Q: The target is D-aminoacyl-tRNA deacylase from Streptococcus agalactiae serotype Ia, and the binder is a 77-residue minibinder.

Target sequence: MKIIIQRVNQASVSIEDDVVGSIEKGLVLLVGIAPEDTTEDIAYAVRKITSMRIFSDDEGRMNLSIQDIKGSVLSISQFTLFADTKKGNRPAFTGAADPVKANQFYDIFNQELANHVSVETGQFGADMQVSLINDGPVTIVLDTKNK

Starting design: GVEADFDKEKREITISPKSEDVKALPLSEVGSAIEDVLAKNLGISYEELYRSKDFRKNLTIILRDKDGEELRVKVKN

Predicted structure:
């Protein structure tokens, strides 16, 4: 799995101008599922996202997890994280999993994550407009194949 | 190496390892097992189930490890 993690003060996702997910303080996740992923990749990603100390404590130090602050996640499916840009100016997405199987694992990932934190989602495969205020900024690339 | 079982009354699909050597459930085998159960038992695809607004079509997927520990996942919000 590849996940772009953005720390936010506020975020939302819209489909055809209707807001379908909204959070305040927390994380936006852009989630890509790879063909070789397993339930072990899901478990690793959930552990890292829920436990990672990237929120500031009262002394301004990044000592708090999303659980410590009772923050929320906005999870967005993003197959374009597997873009191959090496050939020409038209990206190829051959590193992404089959859309149906990717949706199944993405749904499993979101529900396992929801056992630990509040999770809002977009819609898999929809054209989405994501609005966010990156807090920091703080942006982290999580790759479950590169631990 | 996965096995699939369908409980029609509970609307549950259980995915489990075929042997104790199966440490983690692969996406391709889990995905194929789910589609197979849905097609054979319900005549639908996962996409049709996911996009359905009919709550009576809600379904639970259970991922079981070799030790019998379960992760329960509801298909449909």
């Amino acid at each position: 799995m590849k996940i772009i993690i953005q720390r936010v003060n506020q975020a939302s996702v819209s489909i055809e101008d209707d807001v379908v997910g909204s959070i305040e303080k927390g994380l936006v996740l852009l989630v890509g599922i790879a063909p070789e992923d397993t339930t072990e990749d899901i478990a690793y990603a959930v552990r890292k996202i829920t436990s990672m100390r990237i929120f500031s404590d009262d002394e301004g130090r990044m000592n708090l997890s999303i659980q410590d602050i009772k923050g929320s996640v906005l999870s967005i499916s993003q197959f374009t994280l597997f873009a191959d840009t090496k050939k020409g100016n038209r990206p190829a997405f051959t590193g992404a999993a089959d859309p149906v199987k990717a949706n199944q694992f993405y749904d499993i990932f979101n529900q396992e994550l929801a056992n630990h934190v509040s999770v809002e989602t977009g819609q898999f495969g929809a054209d989405m407009q994501v609005s966010l205020i990156n807090d920091g900024p703080v942006t982290i690339v999580l790759d479950t194949k590169n631990k | 190496g996965v096995e699939a079982d369908f409980d029609k009354e509970k609307r549950e699909i259980t995915i489990s390892p075929k042997s104790e050597d199966v440490k983690a459930l692969p996406l391709s085998e889990v995905g194929s097992a789910i589609e197979d159960v849905l097609a054979k038992n319900l005549g639908i695809s996962y996409e049709e189930l996911y996009r359905s607004k009919d709550f009576r079509k809600n379904l639970t997927i259970i991922l079981r490890d070799k030790d019998g520990e379960e992760l329960r996942v509801k298909v449909k919000n």

How does this design sit on the target?

A: Every structure and every verdict on binding here comes from computation, not from experiment. The binder covers a largely helical patch. Its L25 and L27 form backbone hydrogen bonds with target T39 and D37, while its A24 rests against target E40. Binder L27 and V30 meet target F105, and binder L63 and V73 meet target I108. Binder L71 lies against target E112. Further hydrogen bonds join binder E35 to target Q104, binder Y46 to target D107, and the backbone of binder K74 to target Q111.

Q: Each variant is compared with the incumbent, the best design so far. What does L63H, in the binder's third strand, do?

A: Predicted affinity falls. The leucine sits against target I108, whereas the histidine variant has no reliable placement on the target. A polar ring probably makes a poor partner for that hydrocarbon side chain.

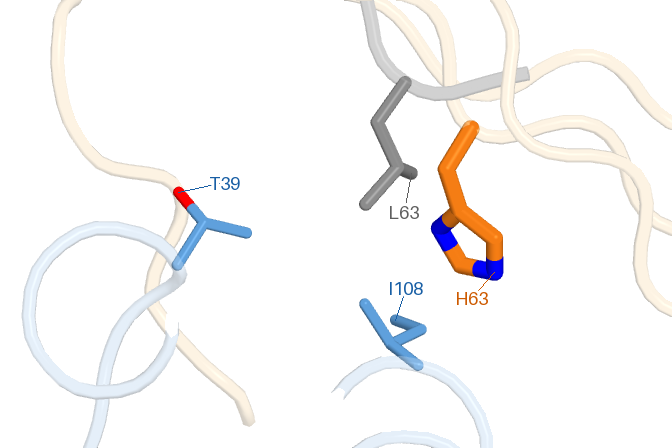
L63H near target T39 and I108, with the old side chain gray, the new one orange and target residues blue. Here and below, any dashes link polar atoms that lie close in one sampled model; the text counts only contacts that most of the models share.

Q: What about Y46K, in the second helix?

A: This variant is expected to be a weaker binder. The tyrosine leans on target Q104 and hydrogen-bonds to D107. Lysine could in principle pair with the aspartate, but no dependable pose emerges, which suggests that the ring's shape matters too.

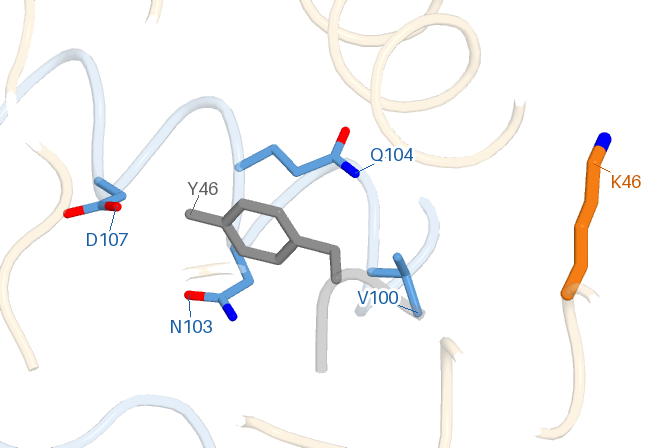
Y46K laid onto the earlier design's pose, with target V100, N103, Q104 and D107.

Q: And E35L in the first helix, together with V75M near the C-terminus?

A: Predicted affinity falls, and the binder's position becomes uncertain. Leucine cannot make the glutamate's hydrogen bond to target Q104, while the valine only grazes target D107 and Q111. Either mutation could be responsible.

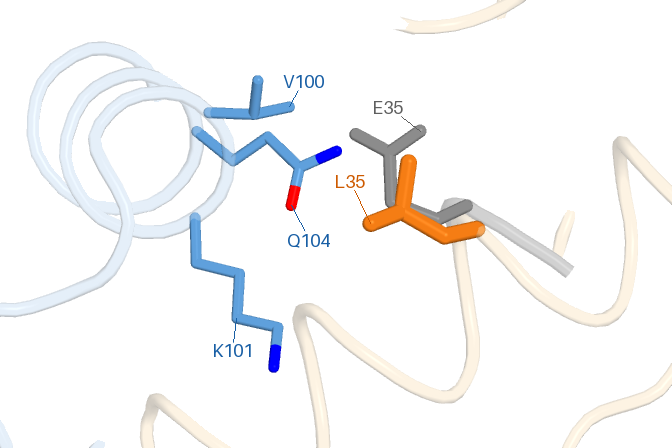
E35L beside target V100, K101 and Q104.

Q: How does R51V in the second helix fare with V73T in the fourth strand?

A: The pair is expected to make a weaker binder, with no trustworthy pose. The arginine merely brushes target F124, but the valine contacts target I108 and Q111. Threonine's hydroxyl may be unwelcome beside the isoleucine, though the two effects cannot be separated.

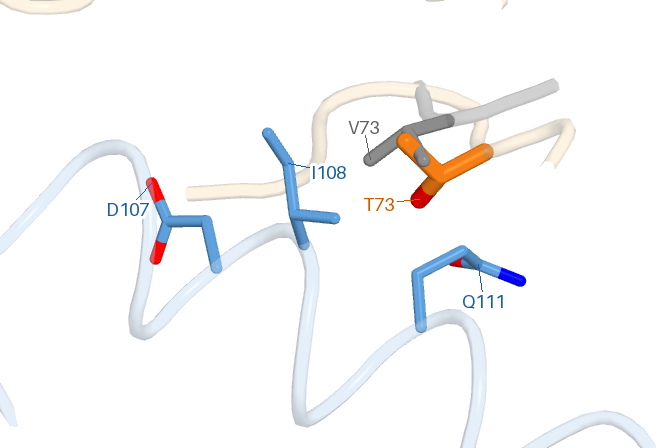
V73T with target D107, I108 and Q111.

Q: What happens with V75I alone?

A: Predicted affinity falls. This loop valine hardly reaches target D107 and Q111, yet one extra carbon leaves the complex poorly defined. The contacts do not explain why.

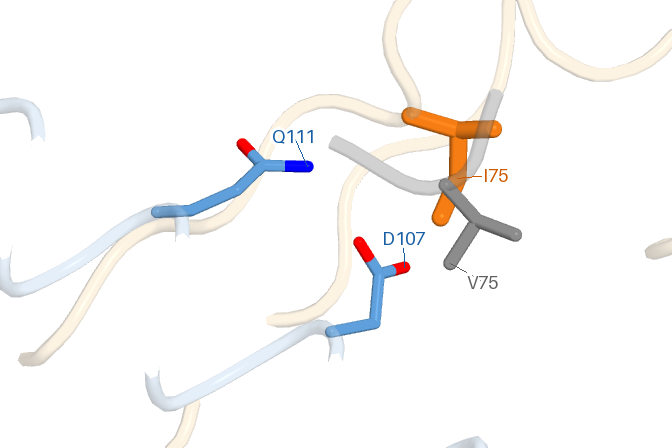
V75I laid onto the earlier design's pose, near target D107 and Q111.

Q: What about L25W, in a loop, combined with R51L?

A: A weaker binder is expected, and its placement is unclear. Binder L25 both nestles against target T39 and hydrogen-bonds to it through the backbone. Bulky tryptophan might disturb that close approach, but losing the arginine near target F124 could also contribute.

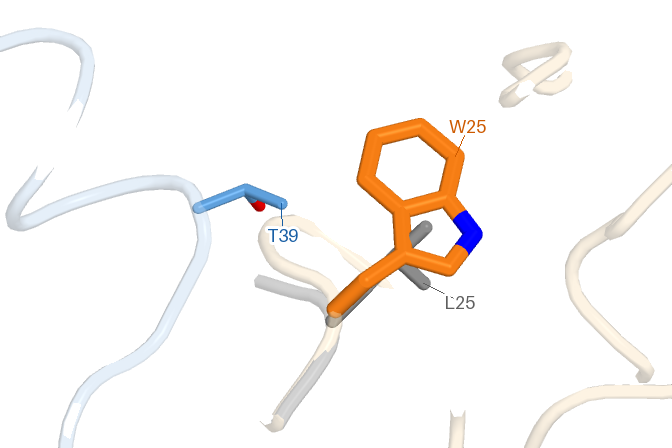
L25W next to target T39.

Q: How does L63M compare?

A: Predicted affinity falls, with no convincing arrangement of the chains. Methionine is hydrophobic, so that property alone seems insufficient. Given the histidine result, leucine's branched shape may be what suits target I108.

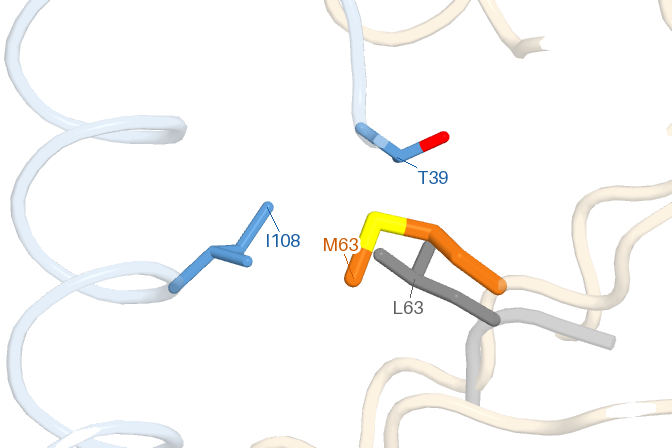
L63M with target T39 and I108.

Q: And Y50F, in the second helix?

A: It is expected to be a weaker binder, again without a settled pose. The tyrosine only skims target N103, D107 and F124. Phenylalanine lacks just the hydroxyl, so a polar tip may be useful beside the asparagine and aspartate.

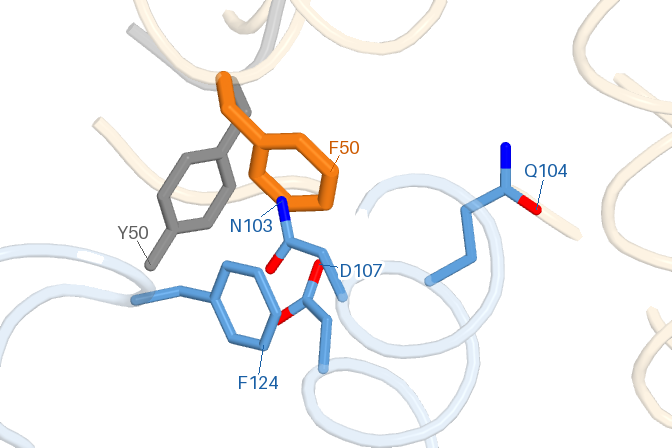
Y50F laid onto the earlier design's pose, among target N103, Q104, D107 and F124.

Q: What does L27Y do in the first helix?

A: Predicted affinity falls. The leucine fits among target D37, K101 and F105, with its backbone bonded to D37. The tyrosine variant cannot be placed with confidence, perhaps because a rigid ring fits that space badly.

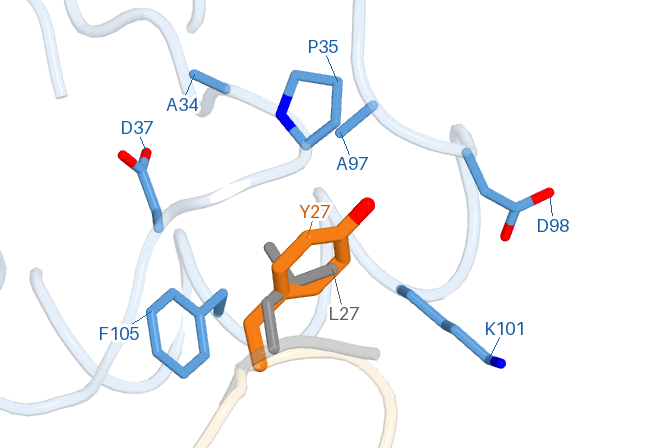
L27Y among target residues including D37, A97, K101 and F105.

Q: What about L71M in the fourth strand, with K76R near the C-terminus?

A: Predicted affinity rises, and this variant becomes the incumbent. Where leucine contacts target E112, methionine also reaches T39, I42 and A43, plausibly because its flexible chain can follow that surface. The lysine has no lasting contact, whereas arginine forms a salt bridge with target D107. Binder L63 also gains contact with target T39. Neither mutation can take the credit alone.

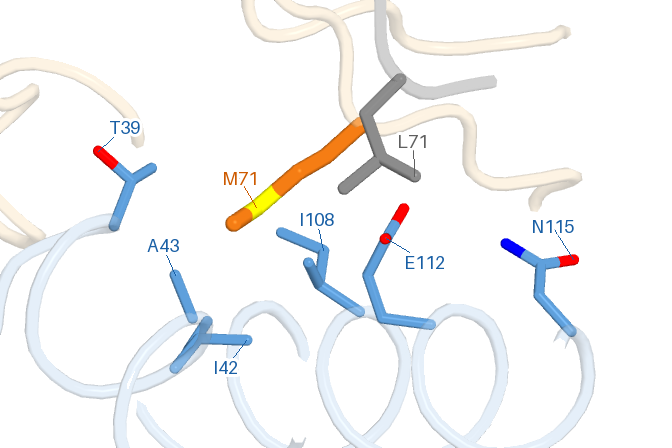
L71M with target T39, I42, A43, I108, E112 and N115.

Q: On that background, what do E35I and L63M do together?

A: Predicted affinity falls sharply, and no reliable pose remains. In the incumbent, binder E35 only grazes target V100 and Q104, while binder L63 contacts target T39 and I108. L63M is already unfavorable in the starting design, but its share here is unknown.

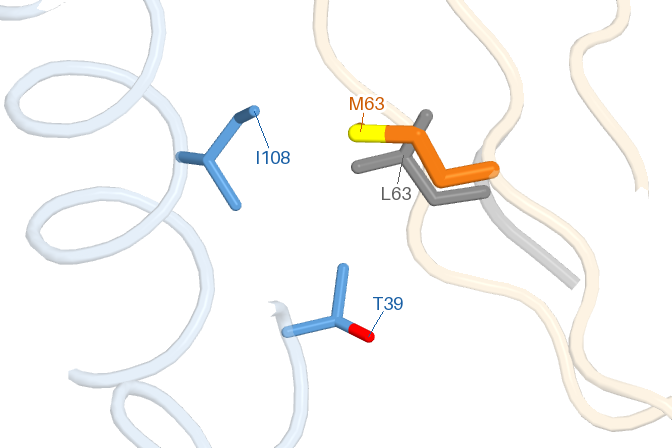
L63M shown against target T39 and I108.

Q: And E35A by itself?

A: This is expected to be a much weaker binder, with an uncertain position on the target. The glutamate's faint contacts with target V100 and Q104 do not account for so large a drop. Still, all three nonpolar replacements appear in losing variants, so its charge or hydrogen bonding may matter.

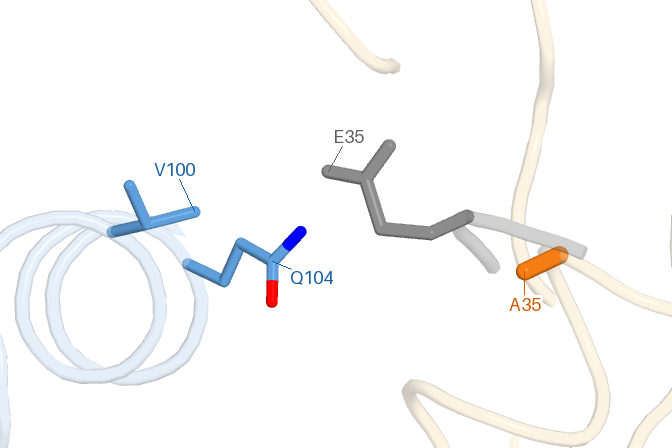
E35A near target V100 and Q104.

Q: How do E70D and K74M, both in the fourth strand, fare?

A: Predicted affinity falls, and the pose is doubtful. Binder E70 has no consistent partner on the target, and binder K74 bonds to target Q111 through its backbone, which methionine could also do. The contacts leave this result unexplained.

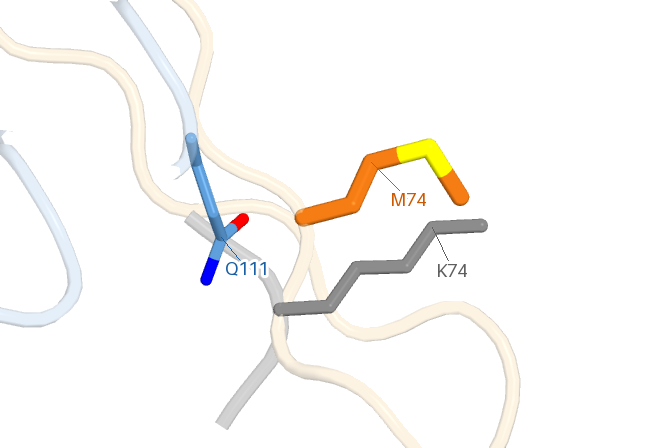
K74M beside target Q111.

Q: What does Y50K do?

A: It is expected to be a stronger binder and takes over as the incumbent. The tyrosine rests on target N103, whereas lysine forms a salt bridge with target D107. Binder L27 also picks up target A97. A flexible, charged side chain seems to suit this polar spot.

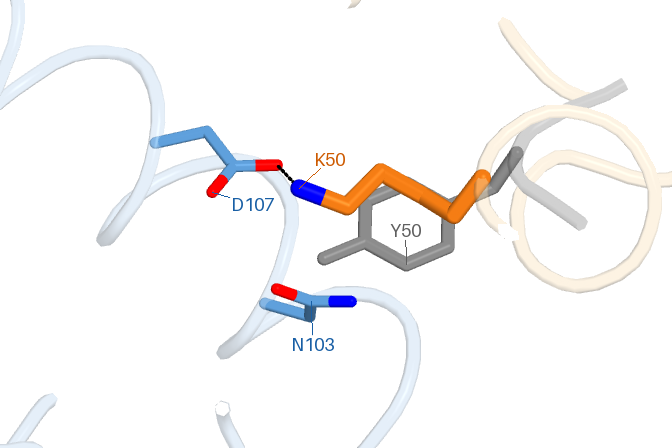
Y50K with target N103 and D107.

Q: And A24E, in the loop before the first helix?

A: Predicted affinity falls. Alanine scarcely meets target T38, T39 and E40. Glutamate hydrogen-bonds to T38 and lies against T38 and E40, but binder L27 loses target A97. That loss, or an added negative charge beside the target's glutamate, may outweigh the new bond.

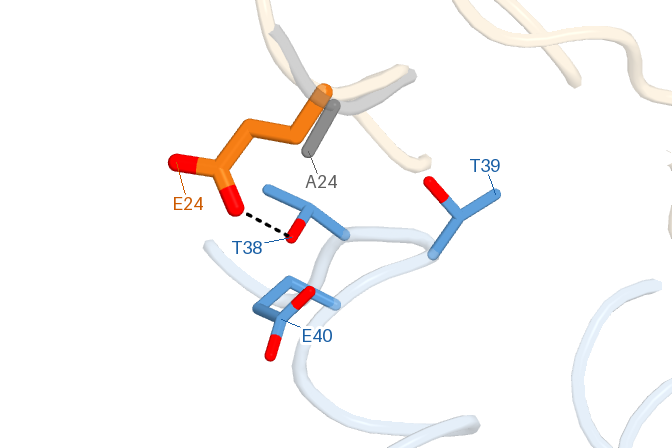
A24E next to target T38, T39 and E40.

Q: What happens with V73A?

A: Predicted affinity rises, so the mutation joins the incumbent. Valine contacts target D107, I108 and Q111, while alanine keeps only the isoleucine in this variant. A smaller side chain may let the strand settle more comfortably against the target's helix. Threonine, tried earlier in a pair, is about as bulky as valine and would offer no such relief.

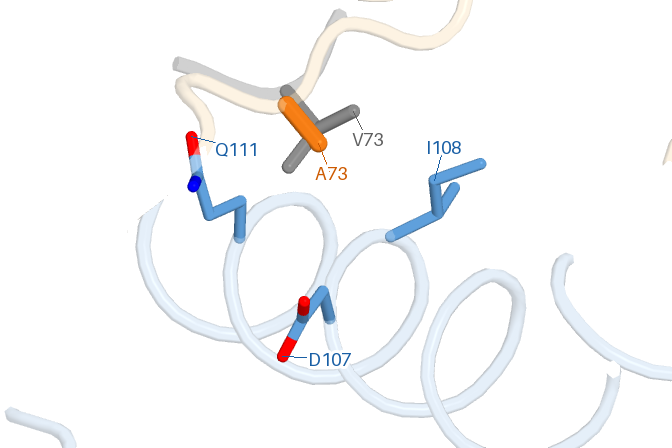
V73A with target D107, I108 and Q111.

Q: What about reversing a charge with K50E?

A: Predicted affinity is about unchanged, and the incumbent keeps its lysine. Glutamate gives up the salt bridge and sits near the like-charged target D107, but hydrogen-bonds to target N103. Binder R76 gains contact with target Q111, while binder I34 loses target Q104 and binder Y46 loses its bond to D107. The salt bridge therefore looks replaceable, and a polar end able to engage either N103 or D107 may be what counts.

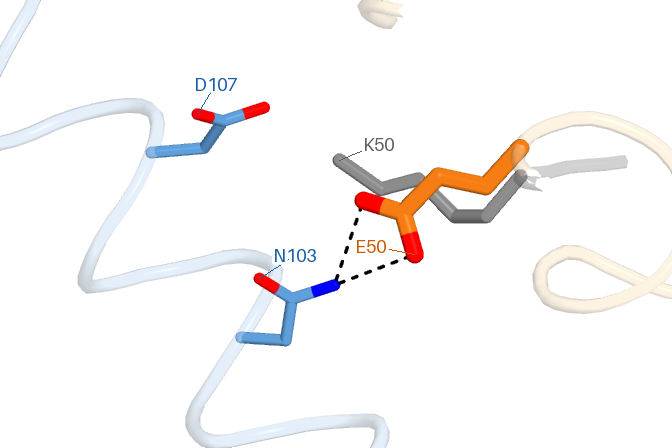
K50E beside target N103 and D107.

Q: How does L27W fare?

A: A far weaker binder is expected. Tryptophan keeps the backbone bond to target D37 and the contacts with K101 and F105. It loses A97, but reaches Q104 and I108 and hydrogen-bonds to the backbone of K101. Binder K50 also gains a bond to target N103. These additions do not explain the drop, though the tyrosine result likewise suggests that large rings fit poorly here.

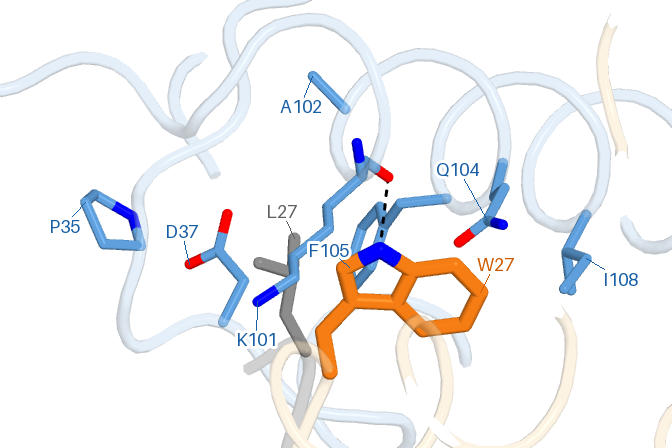
L27W among target residues including D37, K101, Q104, F105 and I108.

Q: And S32D, in the first helix?

A: Predicted affinity rises, making this the new incumbent. Serine barely reaches target K101, whereas aspartate forms a salt bridge with it, and binder I61 gains contact with target I108. Giving the lysine an opposite charge is the likely benefit.

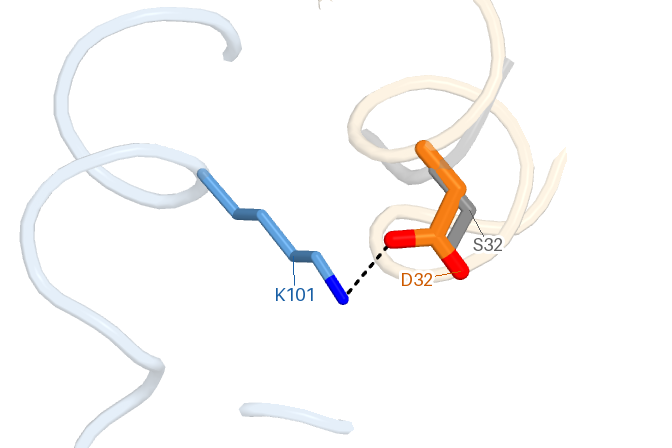
S32D next to target K101.

Q: Which design comes out best overall?

A: The one carrying S32D, Y50K, L71M, V73A and K76R. It is expected to be a far stronger binder than the starting design, and its interface is modelled with confidence. In this structure, binder M71 also reaches target I108 and binder A73 touches target Q111. The salt bridge from binder R76 is not among the final contacts, so that residue's contribution remains uncertain.

Final design: GVEADFDKEKREITISPKSEDVKALPLSEVGDAIEDVLAKNLGISYEELKRSKDFRKNLTIILRDKDGEEMRAKVRN

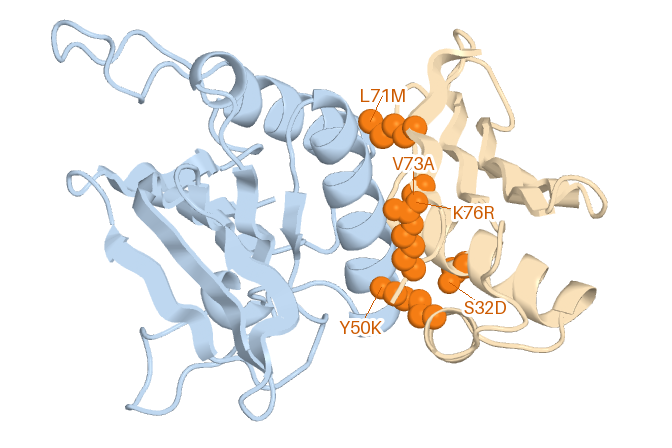
The whole final complex, with the target pale blue, the binder pale orange and side chains that differ from the start as orange spheres.

Q: What does this target want from a binder?

A: The predictions favor well-fitted aliphatic side chains over target F105 and I108. On the binder, that means leucine at 27 and 63, supported by V30 and I61, and a small alanine at 73. Methionine at 71 extends toward target I42 and A43, although its benefit is seen only together with K76R. The backbone of binder L25, L27, R72 and K74 holds the edges by hydrogen-bonding to target T39, D37, E112 and Q111, respectively.

Around that core, the predictions favor specific polar partners. Binder D32 pairs with target K101, binder E35 with target Q104, and binder Y46 with target D107. Binder position 50 needs a polar end near target N103 and D107, with lysine and glutamate doing about equally well.

They disfavor large aromatics at binder position 27, histidine or methionine at 63, nonpolar replacements at 35, lysine at 46, phenylalanine at 50, glutamate at 24 and isoleucine at 75. Added contact alone is a poor guide, since L27W touches more of the target and predicted affinity falls, while V73A touches less and it rises.